An arginine stands near the end of a helix on the target, a cyclase from Actinomycetota, offering a positive charge beside a stretch of greasy side chains. That helix and the neighboring loops form the site for a 93-residue minibinder. All structures and binding outcomes here are computed, and none has been measured.

Target sequence: MTSVERTGVIDAPRDLVWAALAEFEAISAWAPDVDHSCLMTTQPDGVGATRRIQTARATIVETVTTWDPPGTLAYRITGLPPVLRDVTNTWRLTPSGDSTTVSLVTSIDAGPRPPQQLIARLAAKRFAAASERMIDGLARHLATTNGVAS

Starting binder: GDEEIIVGDVDLEDEEALAAIFGGDPPVLREVRVKEDYDFDDIKKDLKKEYEDVDAMPYEEGIVLIAIEVDEDLEEALEKIDKILEKYKAPEQ

Co-folded model of the target and the binder:
């Protein structure tokens, strides 16, 4: 198991950051690598909610495994190369004054053998770069919309 | 090709999906035979000094496994790795 973490501070209250993540199907509105996203389940949120994501190079599927508003969202990622046996993302939101500290952890299991572990470590670097772009995109999205729906 | 992808027990069957993760060709894995009394932490430090796109771990007795991302010319990357590791390599028998 290889894990990588990226963090950022988003200038918005935790409830607003959570609301953006909680619109599970709408990730394409803020994640720069996502060209299109939609729900695959009639359930729009909570554990078991599933989305399809189209990037420039791949179609992936994400199924919620943890739904703990307003602090923790986790999901399993499938549609990746079979060598990546189990990939998860975990978002954690911590209040920081009027802002929010955001953590995104990607965990990768490619198997116990040395070649598998090295592939997982290299993939983790790529996921970390994508995570950094996602956190930046979320920050820009919340700053740009700056109005609060009431 | 297939030879750039496969080392040991890693089964890299989906080139399109791997390319999406690595932005091109999949990583290349290479085995390096090292001296019996090598210090792996020194090997990792030396690699990290010069080339962040390389990772390594112990594989079998006397063998270190190196993984190389192919963002640059593969031959050039392998030459840099070989130079870094020269003092750790086992003598040819």
């Amino acid at each position: 198991m290889t894990s990588v973490e990226r963090t950022g501070v988003i200038d918005a209250p935790r409830d607003l950051v959570w609301a953006a993540l909680a619109e599970f199907e709408a990730i394409s509105a803020w994640a720069p690598d996502v060209d299109h996203s939609c729900l695959m389940t009639t359930q729009p949120d909570g554990v078991g909610a599933t989305r399809r994501i189209q990037t420039a190079r791949a179609t992936i599927v994400e199924t919620v495994t943890t739904w703990d508003p307003p602090g923790t969202l986790a999901y399993r990622i499938t549609g990746l190369p079979p060598v990546l046996r189990d990939v998860t993302n975990t978002w954690r939101l911590t209040p920081s004054g009027d802002s929010t500290t955001v953590s995104l952890v990607t965990s990768i299991d490619a198997g116990p053998r040395p070649p598998q572990q090295l592939i997982a470590r290299l993939a983790a670097k790529r996921f970390a770069a994508a995570s950094e772009r996602m956190i930046d995109g979320l920050a820009r999205h919340l700053a740009t919309t700056n109005g609060v729906a009431s | 090709g297939d030879e750039e992808i496969i080392v040991g027990d890693v089964d890299l069957e989906d080139e399109e999906a791997l390319a999406a993760i690595f932005g091109g060709d999949p990583p290349v894995l290479r085995e390096v035979r090292v001296k019996e009394d090598y210090d792996f932490d020194d090997i990792k430090k030396d690699l990290k000094k010069e080339y962040e796109d390389v990772d390594a771990m112990p594989y079998e007795e006397g063998i270190v496994l190196i993984a190389i991302e192919v963002d640059e010319d593969l031959e050039e990357a392998l030459e840099k790795i070989d130079k870094i590791l020269e003092k750790y390599k086992a003598p040819e028998q």

The arginine is the target's R126. Its helix also carries the nonpolar P114, P115, L118, I119 and L122 and the positive R121 and K125, while a nearby loop holds L80, P81 and V83. Every substitution is in the binder, and each mutant is compared with the baseline, the best design up to that point.

Is L12F a predicted gain, a loss or neutral for binding? Neutral. Position 12, in the binder's first helix, makes no lasting contact with the target as leucine or phenylalanine, so the ring apparently has nothing to bury itself against. The baseline stays.

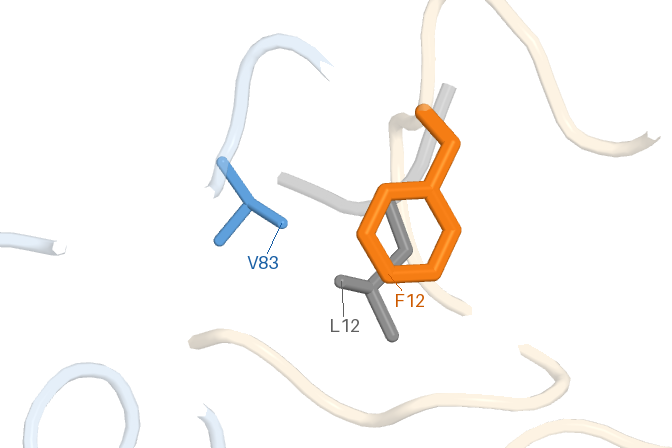
L12F near the target's V83, with the old side chain gray, the new one orange and target residues blue, as in all the close-ups. Here and below, any dashes link polar atoms that lie close in one sampled model; the description keeps to bonds found in a majority of the models.

Would L18P+I68T be a step backward? Yes, predicted binding worsens greatly, and the pair is dropped. The binder's L18 rests on the target's P81, while I68, in the third strand, only grazes the target's L122. The mutant cannot be placed reliably. Proline may disrupt the first helix, or threonine may weaken the strand's packing.

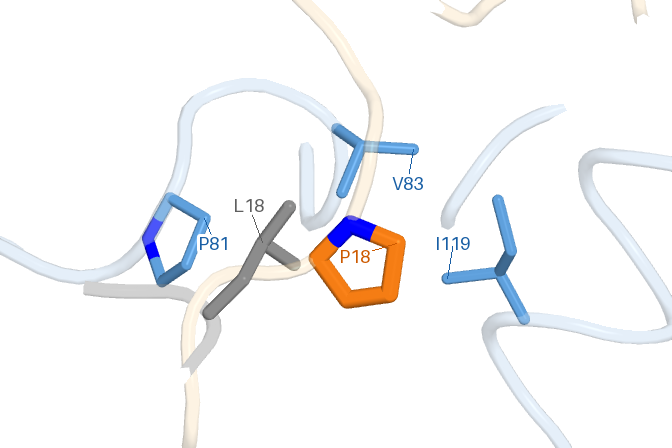
L18P with the target's P81, V83 and I119.

Does L18F+E69D raise predicted binding? It does, and this becomes the baseline. F18 keeps the target's P81 and adds V83. The shorter loop residue D69 retains the salt bridge to the target's R126 and now lies against L122. The binder's V10 and I21 also gain nonpolar partners, though A56 loses its backbone hydrogen bond to the target's R121. Fuller packing is a plausible cause, but neither substitution can claim it alone.

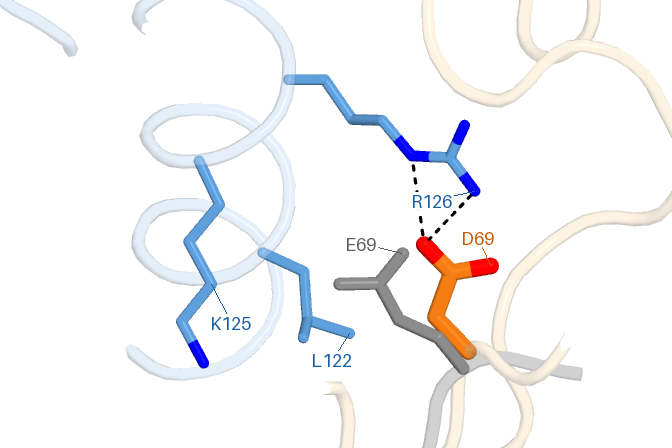
E69D with the target's L122, K125 and R126.

Is F18L+D55E likely to harm binding? No, it is predicted to be about neutral, and the baseline holds. On the binder's second strand, D55 touches the target's L118 and pairs with R121. The longer E55 leaves L118 for L122 and forms salt bridges to both R121 and K125. Meanwhile L18 keeps only the target's V83, and the binder's V10 loses packing, so gains and losses may cancel.

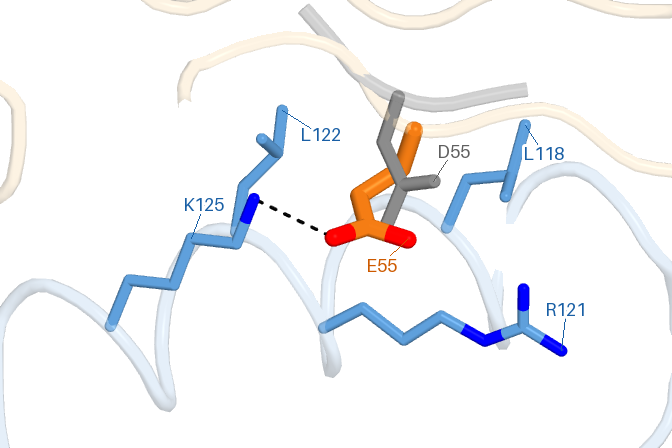
D55E with the target's L118, R121, L122 and K125.

Is P27F+E72D predicted to improve on the baseline? No, it is a long step backward and is discarded. The binder's P27 sits in a loop against the target's I119 and L122, while E72, in another loop, has no regular partner. No dependable binding mode emerges for the mutant. Losing a compact, rigid proline at the interface is the likelier cause.

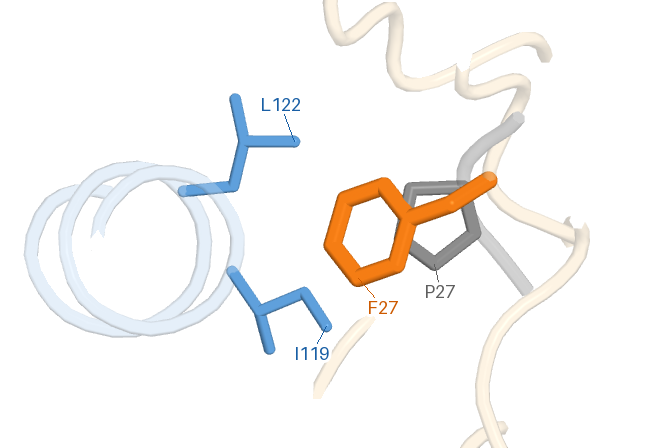
P27F with the target's I119 and L122.

Does A17E+F22R make for a better fit with the target? No, predicted binding worsens, so neither is kept. Both lie in the first helix. A17 touches the target's P81, whereas E17 forms a salt bridge to R85 and a hydrogen bond to Q116. F22 nestles against the target's L122, A123 and R126, with a backbone hydrogen bond to R126, but R22 holds none of these. The binder shifts, and its D9 loses the target's R113. The new polar links seem a poor trade for an aromatic anchor.

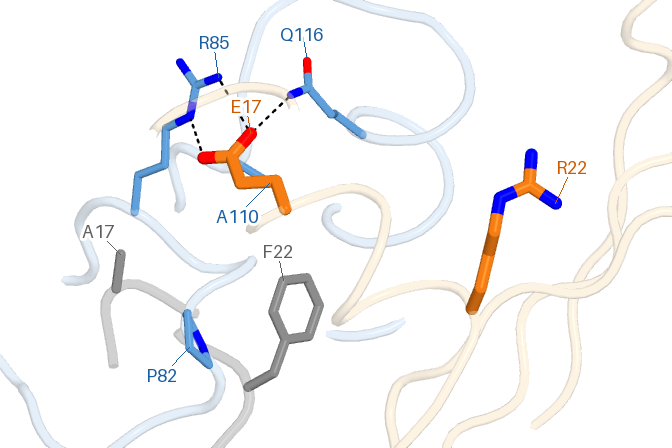
A17E+F22R with the target's P82, R85, A110 and Q116, the old binder laid onto the new pose.

Where does V10I+D69E fall, as gain, loss or neutral? Neutral in the prediction, leaving the baseline in place. In the binder's loop, I10 keeps valine's contacts with the target's V83, P115 and Q116 but loses I119. E69 still pairs with the target's R126 but leaves L122. These conservative changes preserve most of the chemistry.

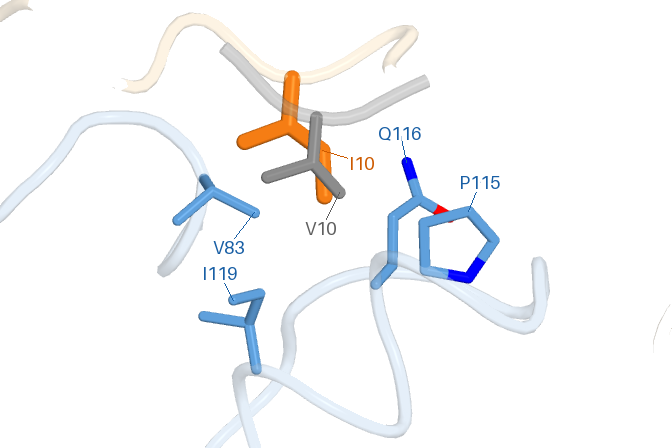
V10I with the target's V83, P115, Q116 and I119.

Would I21F set the binder back? No, it is a predicted step forward and joins the baseline. From the first helix, I21 touches the target's L80, P81, L84, A123, R126 and F127. F21 keeps L80 and P81 and trades the rest for A58 and I60. The binder's F18 leaves the target's P81 and settles on I119 and L122. This lone substitution earns the credit, probably because the ring reaches a further nonpolar patch while its neighbors repack.

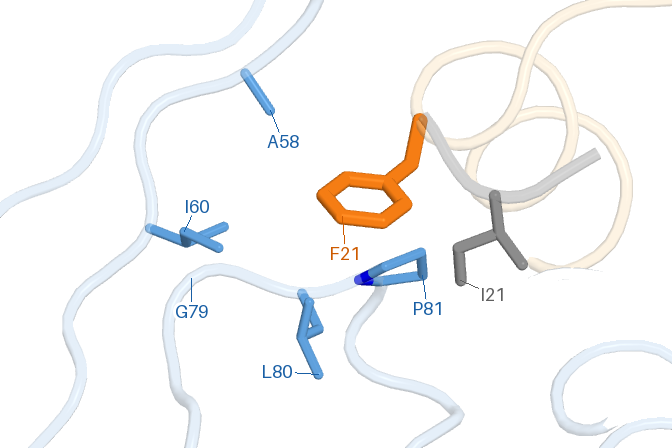
I21F with the target's A58, I60, G79, L80 and P81, the old binder laid onto the new pose.

Does P27E+D55E raise the expected binding? It doesn't; it lowers it sharply, and the pair is rejected. The baseline sets P27 against the target's L122 and D55 against L118 and R121, but the mutant's position is too uncertain to read contacts from. D55E has been tolerated before, so suspicion again falls on replacing the proline, here with a charge beside a greasy surface.

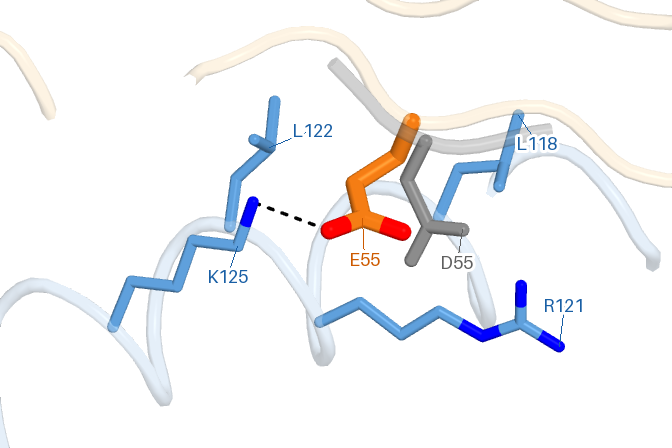
D55E with the target's L118, R121, L122 and K125.

Is D55E+D69E likely to be harmful? Yes, it is predicted to be very harmful, and the baseline is unchanged. E55 again bridges the target's R121 and K125, and E69 keeps aspartate's partners, L122 and R126. However, the binder's F18 and the backbone of G23 both lose the target's R126. That may matter, but the contacts do not really explain so large a fall.

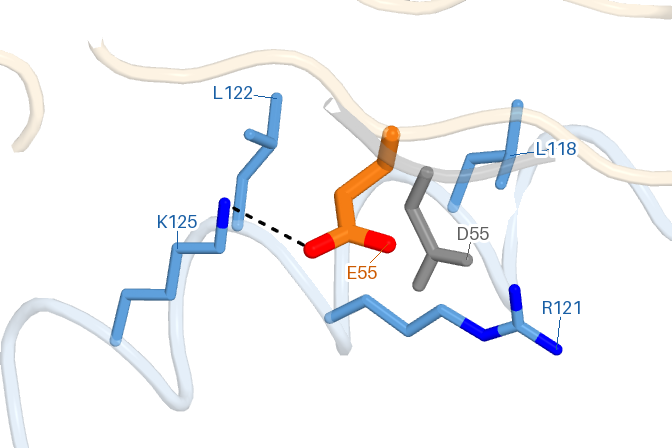
D55E shown against the target's L118, R121, L122 and K125.

Should A17F+D53W be expected to beat the baseline? No, it is modelled as far worse and is set aside. A17 brushes the target's P81 and P82, yet F17 finds no stable partner. D53, in a binder loop, skims the target's L122 and K125, while W53 leans on K125 and R126. The binder's F18, L29 and L65 lose contacts along the target helix, suggesting that bulk at the rim unsettles the center.

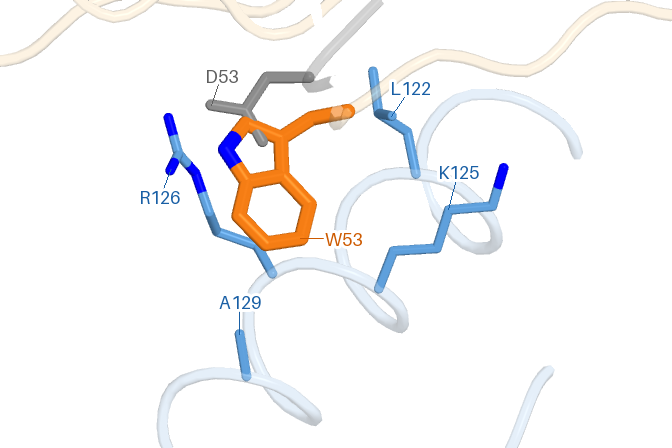
D53W with the target's L122, K125, R126 and A129, the old binder laid onto the new pose.

Does D9L+E52D improve complementarity at the interface? No, computed binding worsens, and it goes no further. The binder's loop residue D9 forms a salt bridge with the target's R113 and touches Q116; L9 exchanges these for I119. Loop position 52 keeps its backbone hydrogen bond to the target's K125 with either acid. The lost charge pair, along with looser packing at the binder's V10 and D14, is the more likely explanation.

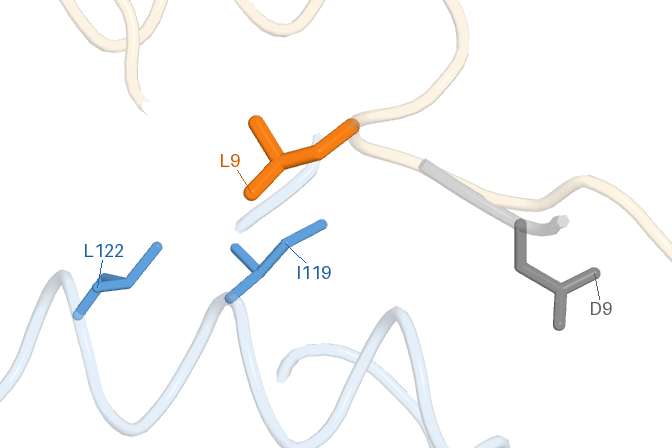
D9L with the target's I119 and L122, the old binder laid onto the new pose.

Does K44E+V54Y count as a gain, a loss or neutral? It is predicted neutral and is not carried forward. K44, in the binder's second helix, lies near the like-charged R121 of the target. E44 removes that pairing but forms no salt bridge. On the second strand, V54 has no steady partner and Y54 scarcely reaches the target's K125. Both seem too peripheral to matter much.

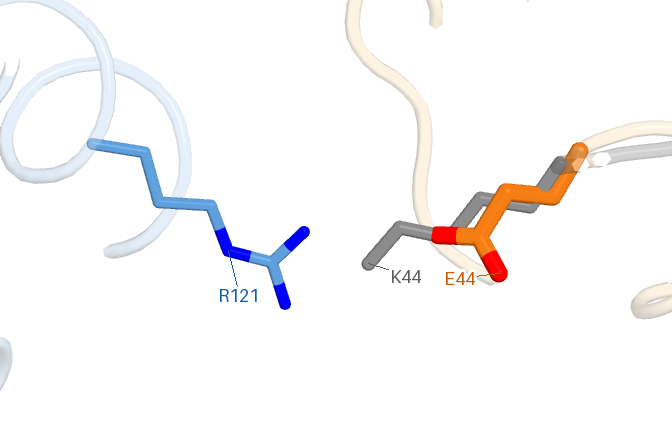
K44E with the target's R121.

Would D14E+M57F be a move in the wrong direction? Yes, predicted binding drops steeply, so the baseline remains. D14, in the first helix, touches the target's V83, and the binder's M57, in the second strand, fits against the target's P114, Q117 and L118. The mutant has no trustworthy placement. A rigid ring may not fit where methionine can bend, though D14E could contribute.

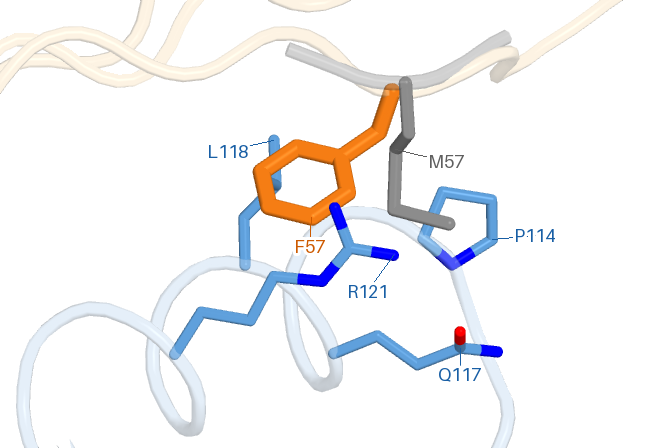
M57F with the target's P114, Q117, L118 and R121, the mutant laid onto the earlier design's pose.

Does D9L+F21M strengthen predicted binding? It doesn't; it weakens it greatly and is abandoned. L9 gives up the target's R113 and this time finds no replacement. M21 keeps the target's L80 and P81 but loses A58 and I60, and the binder's F18 comes off the target's I119 and L122. The fall exceeds that of D9L+E52D, consistent with the ring at 21 mattering.

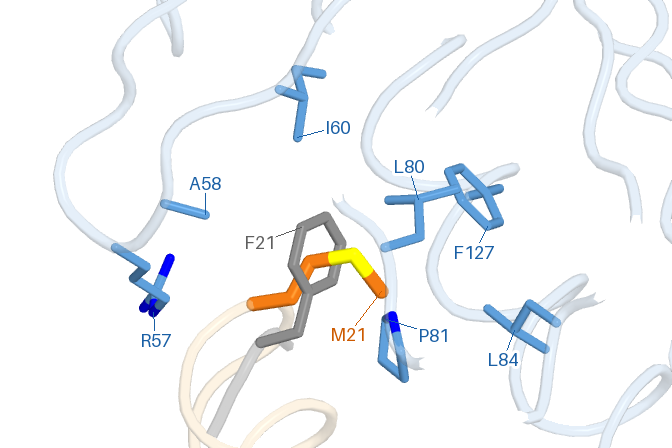
F21M with the target's R57, A58, I60, L80, P81, L84 and F127.

Is A20E+D55E likely to hurt binding? No, it is predicted to help, and both are kept. Position 20, in the first helix, only grazes the target's R57 before and after. E55 once more leaves the target's L118 for L122 and bridges R121 and K125. The binder's P27 regains the target's I119, and K44 no longer sits close to R121. The added charge pairing may help, but the same pairing appears in neutral and much poorer mutants, so it cannot be the whole explanation.

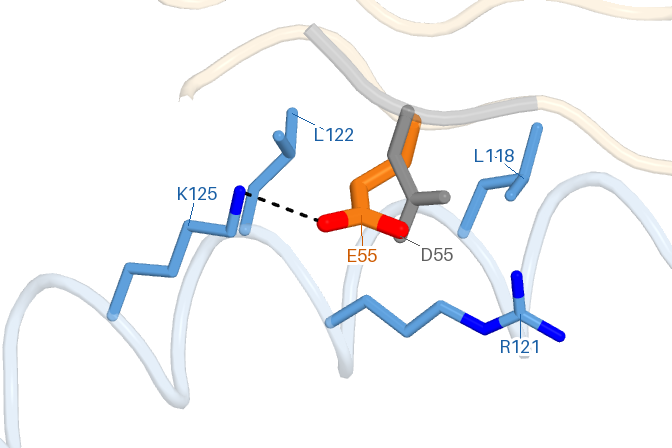
D55E beside the target's L118, R121, L122 and K125.

The best design is therefore L18F+A20E+I21F+D55E+E69D, predicted to bind far better than the start, with a confidently modelled interface.

Final binder: GDEEIIVGDVDLEDEEAFAEFFGGDPPVLREVRVKEDYDFDDIKKDLKKEYEDVEAMPYEEGIVLIAIDVDEDLEEALEKIDKILEKYKAPEQ

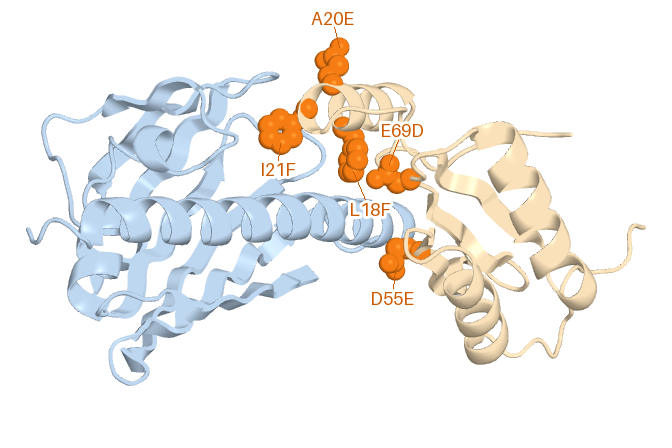
The whole final complex, with the target pale blue, the binder pale orange and side chains that differ from the start as orange spheres.

What does this target want from a binder? The predictions favor a nonpolar center edged with acids. Aromatic rings on the binder's first helix carry much of it: F18 on the target's I119, L122, A123 and R126, F21 on A58, I60, L80 and P81, and F22 on L84, A123, R126 and F127. The evidence is cleanest for F21. A compact P27 covers the target's I119 and L122, while the binder's V10, L29, M57, Y59, L65 and A67 supply nonpolar packing along the helix from P114 to L122.

Around the edge, the favored design sets D9 against the target's R113, E55 against R121 and K125, and D69 against R126, with backbone hydrogen bonds reinforcing them. The best acid length depends on context, and glutamate at both 55 and 69 fares badly in the one combination tried.

The predictions argue against proline at binder position 18, arginine at 22, replacing P27, removing the charge at 9, and large rings at 17, 53 or 57, although each warning comes from paired substitutions. Changes at peripheral positions 12, 44 and 54 are expected to offer little.